Interface substitutions in a minibinder against a putative aldolase

The target is the putative 4-hydroxy-4-methyl-2-oxoglutarate aldolase from Halalkalibacterium halodurans.

Target sequence: MSQAEIDFITQFRTIPTTCISDALDGLTNLTSTIKPLNENDQVVGPARTVQVASGDNLAVLKAMYEASPGDVIVIDAKGDCTRAIAGDFVLGMAKTLGIAGFVVDGAIRDIRASKALNFPIFCRGTTIAASKKTGIGNINVPISCGGVPIRPGDLIVGDADGVTVIPKGQEENVLQKAKKKQADDEARERAISDNVMAIRAYLEKMIHPS

Starting binder sequence: SAKEKFRRLLEDLLRLAEEQGIKDLAEIVREVLAKGISDAKVKAWLVQLHGNAKAHGGKIDREAAESFKRFFERWRRRNQ

Predicted complex (target, then binder):
Amino acid sequence: MSQAEIDFITQFRTIPTTCISDALDGLTNLTSTIKPLNENDQVVGPARTVQVASGDNLAVLKAMYEASPGDVIVIDAKGDCTRAIAGDFVLGMAKTLGIAGFVVDGAIRDIRASKALNFPIFCRGTTIAASKKTGIGNINVPISCGGVPIRPGDLIVGDADGVTVIPKGQEENVLQKAKKKQADDEARERAISDNVMAIRAYLEKMIHPS
Amino acid sequence: SAKEKFRRLLEDLLRLAEEQGIKDLAEIVREVLAKGISDAKVKAWLVQLHGNAKAHGGKIDREAAESFKRFFERWRRRNQ
């Protein structure tokens, strides 16, 4: 990971996914059903991609073995929530390895213990059954996760609103646009919040064609 | 600058570690600052520790700090 990549990670942690989404025209947001397990979970890091075999998580373990500190494991289980991709044991190992978080197009289990890890986890939900460890999956390949194509090394940003993806090579441009959006939102809020006349004037402008 | 932002992050992390009595982490952060350690994996993990703490009211995750300490000790031995 380069110094520039670390700098992007540090800066993007202070920018809401909503501002990043606006900078990307809303085109790279994972499906709204992929949410953080803990409300305060935040993640920023490069994607280490995983495509699992049906009902199997062996490829997740392979990806974890190869991961570097700060990587986000992004798991395409094709939305299958019949078997959990990970429970507290797998997630605890990921935390110990310095992995920044998991993004799962599927389900996890052991919810009380998993929440207690304070390890960032974004998933579709929870389930009871474990995955097997016998299938062949793929790691470090382009995947689809939550309806979004993701390449290895794409920057993953997650917060309470969900997960968005910044394509590798676009980080600087997106950062500049997202910072501007954030500043503009703050300025507009300062100008019109708690002022009924300013609010009504703003609404009138927005509902009339220019 | 990028270097200045990272330095400020480390100074904030050092302050939090000292306030919370996490002496081993504080010592490592002082070493990183003093020696200008620039290893990408060391930096990435310190950014995670700081970011997680900020998301939890400034409270450092002691298990993560211990895991980082063990990683850093292995890194130091390999980079002597």
């Amino acid at each position: 990971m380069s110094q520039a990549e670390i700098d992007f990670i540090t800066q993007f942690r202070t920018i809401p996914t909503t501002c990043i989404s606006d900078a990307l025209d809303g085109l790279t947001n994972l499906t709204s059903t992929i949410k953080p397990l803990n409300e305060n979970d935040q993640v920023v890091g490069p994607a280490r991609t995983v495509q699992v075999a049906s009902g199997d998580n062996l490829a997740v373990l392979k990806a974890m073995y190869e991961a570097s500190p700060g990587d986000v494991i992004v798991i395409d289980a094709k939305g299958d929530c019949t078997r959990a991709i990970a429970g507290d044991f797998v997630l605890g190992m990921a935390k110990t390895l310095g992995i920044a978080g998991f993004v799962v197009d599927g389900a996890i289990r052991d919810i009380r213990a998993s929440k207690a890890l304070n390890f960032p986890i974004f998933c579709r939900g929870t389930t009871i059954a474990a995955s097997k460890k016998t299938g062949i999956g793929n790691i470090n390949v382009p995947i689809s996760c939550g309806g979004v194509p993701i390449r290895p090394g794409d920057l993953i940003v997650g917060d309470a609103d969900g997960v968005t993806v910044i394509p590798k090579g676009q980080e600087e441009n997106v950062l500049q646009k997202a910072k501007k959006k954030q500043a503009d939102d703050e300025a507009r809020e300062r100008a019109i919040s708690d002022n009924v006349m300013a609010i009504r004037a703003y609404l009138e402008k927005m509902i009339h064609p220019s | 600058s990028a270097k200045e932002k990272f330095r400020r992050l480390l100074e904030d992390l050092l302050r939090l570690a000292e306030e919370q009595g996490i002496k081993d982490l504080a010592e490592i952060v002082r070493e990183v600052l003093a020696k200008g350690i620039s290893d990408a994996k060391v930096k990435a993990w310190l950014v995670q520790l700081h970011g997680n703490a900020k998301a939890h009211g400034g409270k450092i995750d002691r298990e993560a700090a211990e895991s980082f300490k063990r990683f850093f000790e292995r890194w130091r031995r390999r980079n002597q």

All structures here are computed, and every binding outcome is a prediction drawn from a modeled interface, not a measurement.

Round 1 introduces Ala44→Leu, His56→Ser and Glu63→Gly into the starting binder, the first parent sequence, and the variant is predicted to bind far more weakly. In the parent, Ala44 on helix 3 rests against target Met1, loop residue His56 against target Asn118, and Glu63 on helix 4 forms a salt bridge with target Lys95. The variant cannot be placed reliably on the target. Glycine removes a charge and tends to destabilize helices, which may contribute, but no substitution is tested alone.

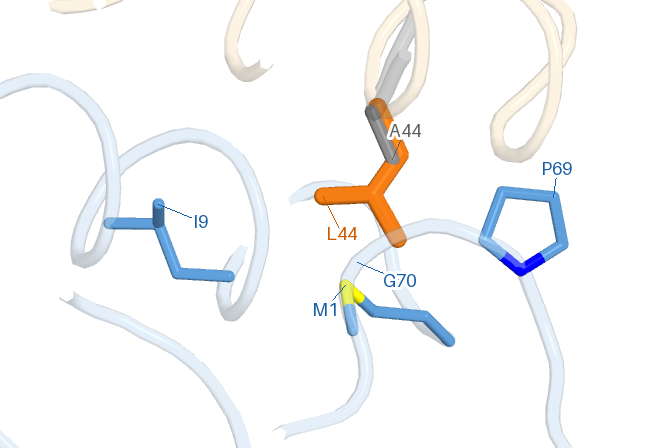
Ala44→Leu, with the old side chain in gray, the new one in orange, and target Met1, Ile9, Pro69 and Gly70 in blue. Dashes in these pictures mark polar contacts in a single prediction; the text counts only contacts that most of the models share.

In round 2, the binder carrying Ala40→Phe, Trp45→Val, Gly51→Gln and Ser67→His shows a large loss of predicted affinity relative to the parent sequence. Binder Trp45, on helix 3, originally covers target Pro69, Leu97 and Gly98, a largely nonpolar patch that valine is probably too small to span. The other substitutions add bulk where small residues lie beside target Met1, Arg13 and Thr96, respectively. No dependable binding mode emerges to separate lost packing from crowding.

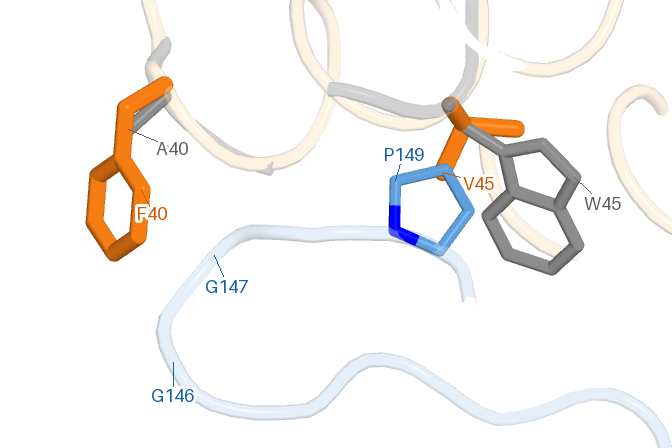
Trp45→Val and Ala40→Phe, with the parent overlaid on the variant's pose, and target Gly146, Gly147 and Pro149.

The round 3 binder, with Gly36→Arg, Lys43→Met, Trp45→Phe and Ser67→Ala, is expected to bind less avidly than the parent sequence. Binder Met43 still touches target Ile6 but cannot supply the hydrogen bond that lysine donates to target Gln3. Binder Phe45 and Ala67 keep their predecessors' partners, and loop position 36 has no lasting contact in either form. The lost hydrogen bond is a possible cost, and new packing elsewhere against target Ile6, Thr10 and Pro69 does not rescue the variant.

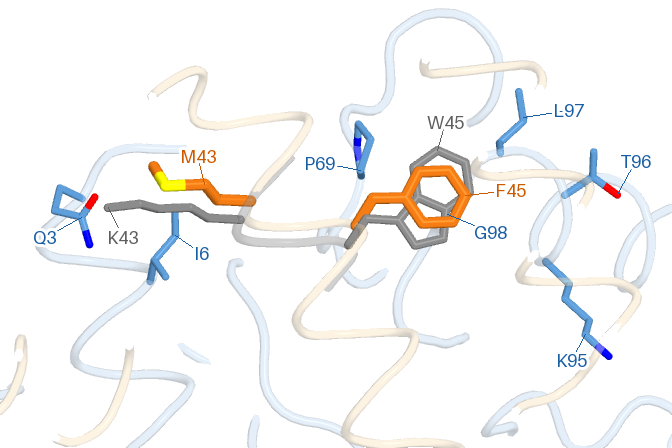
Trp45→Phe and Lys43→Met, with target Gln3, Ile6, Pro69 and Lys95 through Gly98.

In round 4, Val47→Gln and Gln48→Thr make the modeled binding far worse. In the parent, Gln48 reaches from helix 3 to hydrogen bond with the backbone of target Gly98 and Ala100, while Val47 grazes target Ile6, Ile9, Thr10 and Arg13. The variant has no well-defined placement. Threonine probably lacks the reach for those bonds, and glutamine at binder position 47 may be too polar for the target isoleucines.

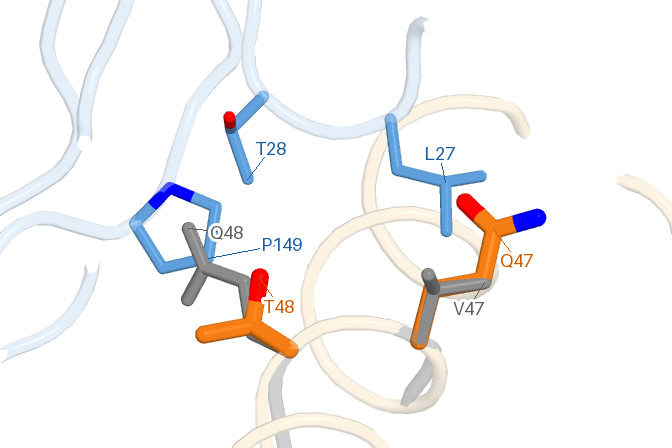
Gln48→Thr and Val47→Gln, with the parent overlaid on the variant's pose, and target Leu27, Thr28 and Pro149.

Round 5 combines Lys41→Ser, Trp45→Phe and Gln48→Val, giving what is predicted to be a far worse binder. All three shorten helix 3 side chains that meet target Pro69 or the target segment from Leu97 to Ala100, and no reliable complex results. Valine cannot form side-chain hydrogen bonds, so loss of the binder's Gln48 amide is again a plausible, though not isolated, cause.

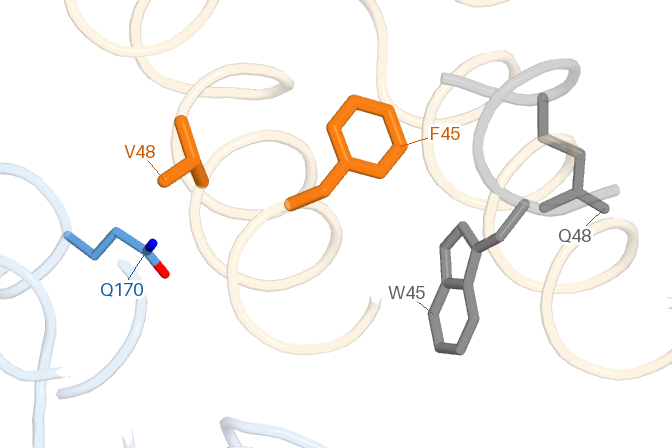
Gln48→Val and Trp45→Phe, with the parent overlaid on the variant's pose, and target Gln170.

Against the parent sequence, the round 6 variant with Leu9→His, Val47→Asp, Glu63→Asp and Ser67→Gln is computed to bind far more weakly. Binder Leu9, on helix 1, originally skims target Thr10, while binder positions 63 and 67 engage target Lys95 and Thr96. The variant's placement is too uncertain to assign new contacts. One possible penalty is the charge of binder Asp47, which would be costly to bury near target Ile6 and Ile9.

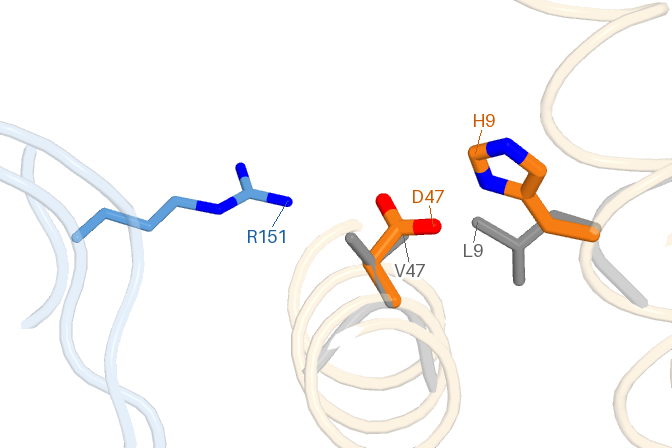
Val47→Asp and Leu9→His, with the parent overlaid on the variant's pose, and target Arg151.

In round 7, the binder carrying Lys41→Ser, Ala44→Ile and Asn52→Gln shows a large gain in predicted affinity and becomes the parent sequence. Where alanine meets only target Met1, binder Ile44 also reaches target Ile9, Pro69 and Gly70. Other contacts diminish: binder Ser41 only brushes target Pro69, Gln52 lacks asparagine's hydrogen bond to the target Asn118 backbone, and binder His56 no longer rests on that residue. Broader nonpolar packing by isoleucine may explain the gain, although its effect is not separated from the others.

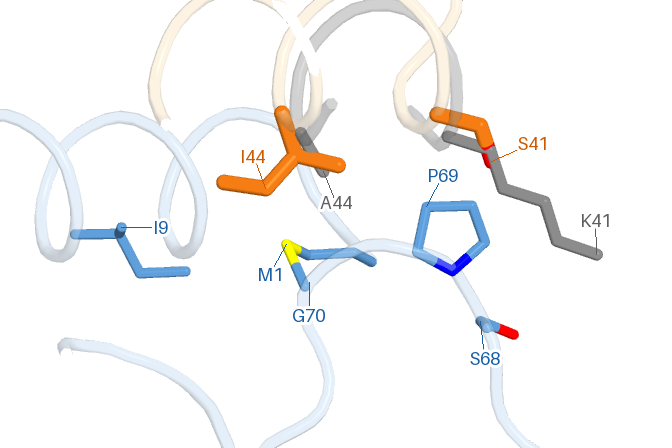
Ala44→Ile and Lys41→Ser, with target Met1, Ile9, Ser68, Pro69 and Gly70.

The round 8 binder, with Lys5→Arg, Ser41→Lys, Ile44→Ala and Glu63→Asp, is expected to bind more avidly than the parent sequence and replaces it. On helix 1, binder Lys5 hydrogen bonds to target Gln11 but lies near the like charge of target Lys179. Arginine instead forms a salt bridge with target Asp7 and lies against Gln11, a better charge match that may underlie the improvement. Binder Lys41 regains its packing with target Pro69, and binder Gln48 exchanges a bond to the backbone of target Gly70 for one to Ile99. The gain comes even though Ala44 covers less surface and Asp63 loses the salt bridge to target Lys95, so neither Ile44 nor that bridge appears essential.

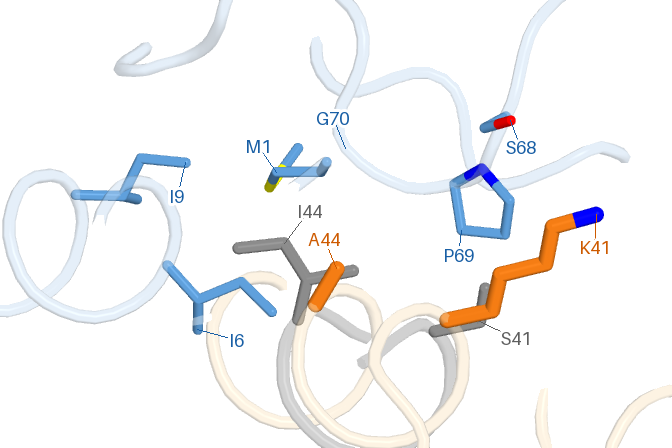
Ile44→Ala and Ser41→Lys, with target Met1, Ile6, Ile9 and Ser68 through Gly70.

In round 9, Arg5→Lys, Ala40→Met, Gln52→Phe and Ser67→Pro make the predicted binding far worse. The variant finds no consistent position on the target. It gives up the arginine that pairs with target Asp7 and the glutamine that, in this parent, bonds to the target Asn118 backbone. Proline lacks a backbone amide hydrogen and may also distort binder helix 4 where it meets target Thr96.

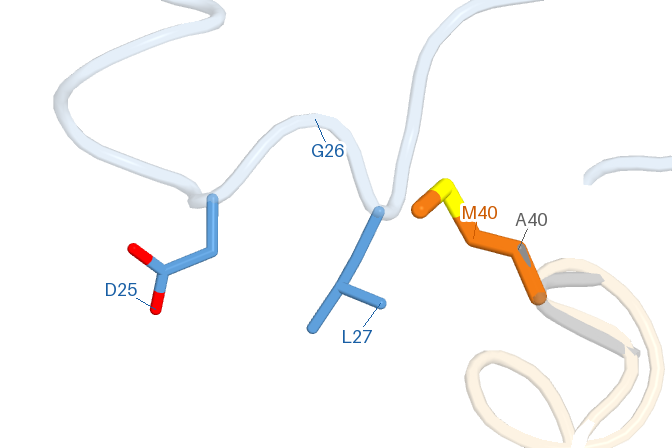
Ala40→Met, with the parent overlaid on the variant's pose, and target Asp25, Gly26 and Leu27.

Round 10 makes Lys43→Gln, Trp45→Phe and Ala55→Asn, a change predicted to be roughly neutral, and the parent sequence stays. Binder Phe45 occupies the same patch as tryptophan, and Asn55, at the end of helix 3, adds a hydrogen bond to the target Asn40 backbone. However, binder positions 38 and 43 lose their bonds to target Gln3, and Gln48 loses those to target Gly98 and Ile99. The gains and losses may approximately cancel.

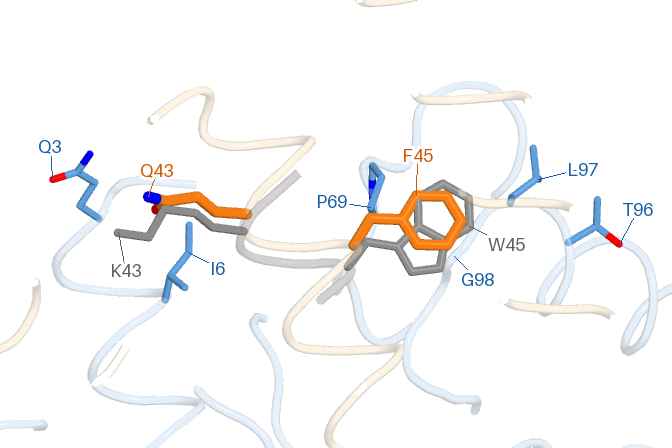
Trp45→Phe and Lys43→Gln, with target Gln3, Ile6, Pro69 and Thr96 through Gly98.

Against the parent sequence, the round 11 variant with Ala2→Lys, Ser38→Thr and Asp61→Gln is predicted to bind far more weakly. Binder positions 2 and 38 keep their contacts with target Asp7 and Gln3, but the salt bridge from loop residue Asp61 to target Lys95 becomes a hydrogen bond from neutral glutamine. Elsewhere, contacts with target Met1, Pro69 and Gly98 are lost as others form with Ile6 and Arg13. The charge pair may help hold the binder in register, although the accompanying substitutions could also cause this shift.

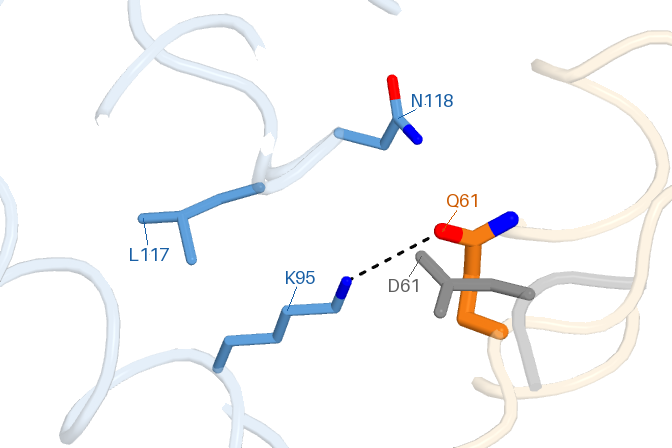
Asp61→Gln, with target Lys95, Leu117 and Asn118.

The round 12 binder, with Trp45→Phe and Ala55→Asn, is expected to bind about as avidly as the parent sequence, which is retained. Phenylalanine again covers target Pro69, Leu97 and Gly98, and asparagine again bonds to the target Asn40 backbone. Binder Gln48 trades its bonds to target Gly98 and Ile99 for one to Arg13. The similar outcome in round 10 suggests that Lys43→Gln matters little here, making the lost bond to target Gln3 a doubtful explanation for round 3.

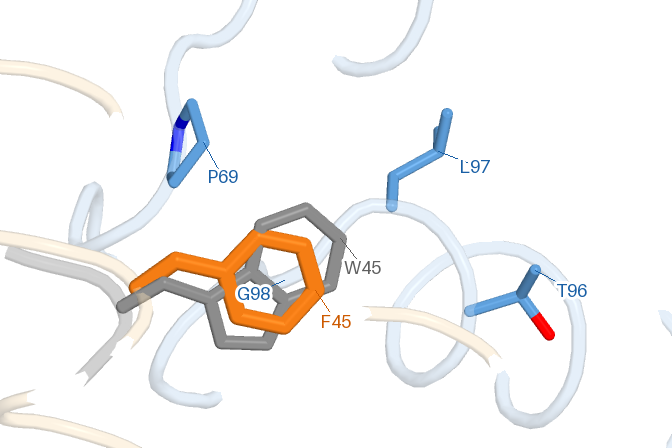
Trp45→Phe, with target Pro69, Thr96, Leu97 and Gly98.

In round 13, Gln52→Asn and His56→Arg make the modeled binding slightly better, and both are carried forward. The shorter amide at binder position 52 hydrogen bonds to target Arg13 instead of the Asn118 backbone. Binder Arg56 lies against target Asn118, which histidine only skims in the parent, while binder Gln48 loses its bond to target Ile99. Engaging both Arg13 and Asn118 on the target may account for the small gain.

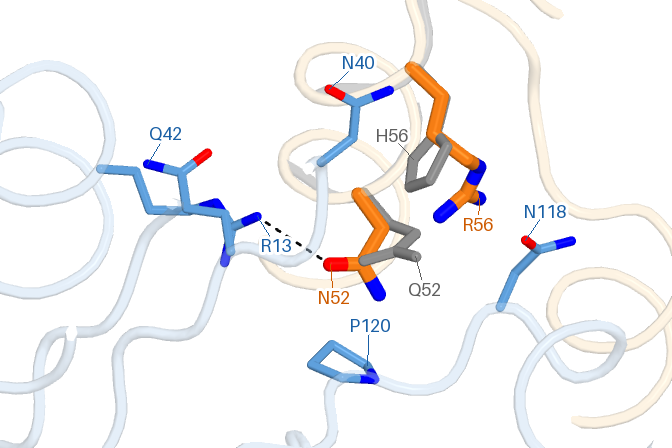
Gln52→Asn and His56→Arg, with target Arg13, Asn40, Gln42, Asn118 and Pro120.

Round 14 combines Ala2→Lys, Asn52→Gln, Ala55→Asn and Ser67→Ala, yielding a binder predicted to be worse than the new parent sequence. Binder Gln52 loses the hydrogen bond to target Arg13, and Arg56 its packing with target Asn118. These losses may outweigh the bond from Asn55 to the target Asn40 backbone. Binder positions 2 and 67 keep their partners, though every variant altered at either site fares worse, so they may also contribute.

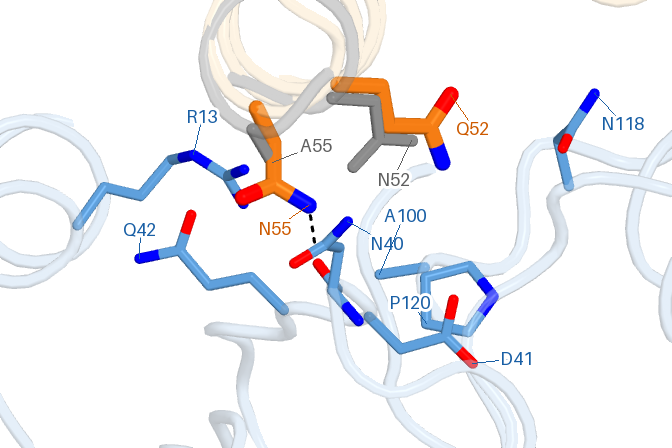
Asn52→Gln and Ala55→Asn, with target Arg13, Asn40 through Gln42, Ala100, Asn118 and Pro120.

Against the parent sequence, the round 15 variant with Ser38→Gln, Gln48→Ser and Ser67→Asn is computed to bind more weakly. Binder position 38 still bonds to target Gln3 through its own backbone, and Asn67 remains against target Thr96. Binder Ser48, however, loses the backbone hydrogen bonds to target Gly98 and Ala100 and makes only glancing contacts. This suggests that position 48 needs length as well as polarity.

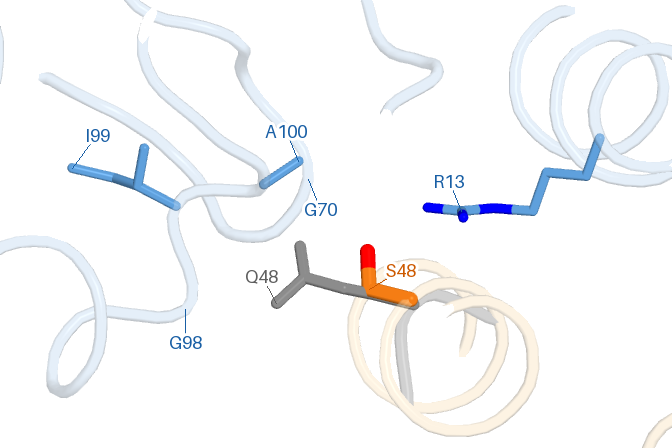
Gln48→Ser, with target Arg13, Gly70, Gly98, Ile99 and Ala100.

The best design overall is the round 13 variant, predicted to bind far better than the starting binder. It differs from that sequence by Lys5→Arg, His56→Arg and Glu63→Asp.

Final binder sequence: SAKERFRRLLEDLLRLAEEQGIKDLAEIVREVLAKGISDAKVKAWLVQLHGNAKARGGKIDRDAAESFKRFFERWRRRNQ

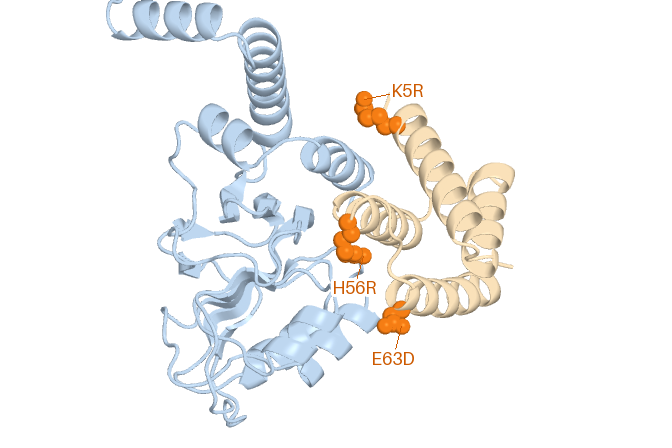
The final complex, with the target in pale blue, the binder in pale orange, and side chains that differ from the start as orange spheres.

The predictions favor an interface centered on binder helix 3. Position 45 suits an aromatic ring over target Pro69, Leu97 and Gly98, either tryptophan or, in some combinations, phenylalanine. Position 48 suits glutamine, whose amide reaches the target backbone at Gly98 and Ala100. Binder Lys41 adds packing against target Pro69, and position 44 accepts alanine or isoleucine beside target Met1. Around this center, the favored design pairs binder Arg5 with target Asp7 and binder Asp61 with target Lys95, while binder Asn52 and Arg56 engage target Arg13 and Asn118.

Because the substitutions come in groups, what to avoid is also an inference. The predictions disfavor variants with a shorter side chain at binder position 48, valine at 45, a polar or charged residue at 47, added bulk at 40, a neutral residue at 61, lysine at 2, a replacement for Ser67, or glycine or proline in helix 4.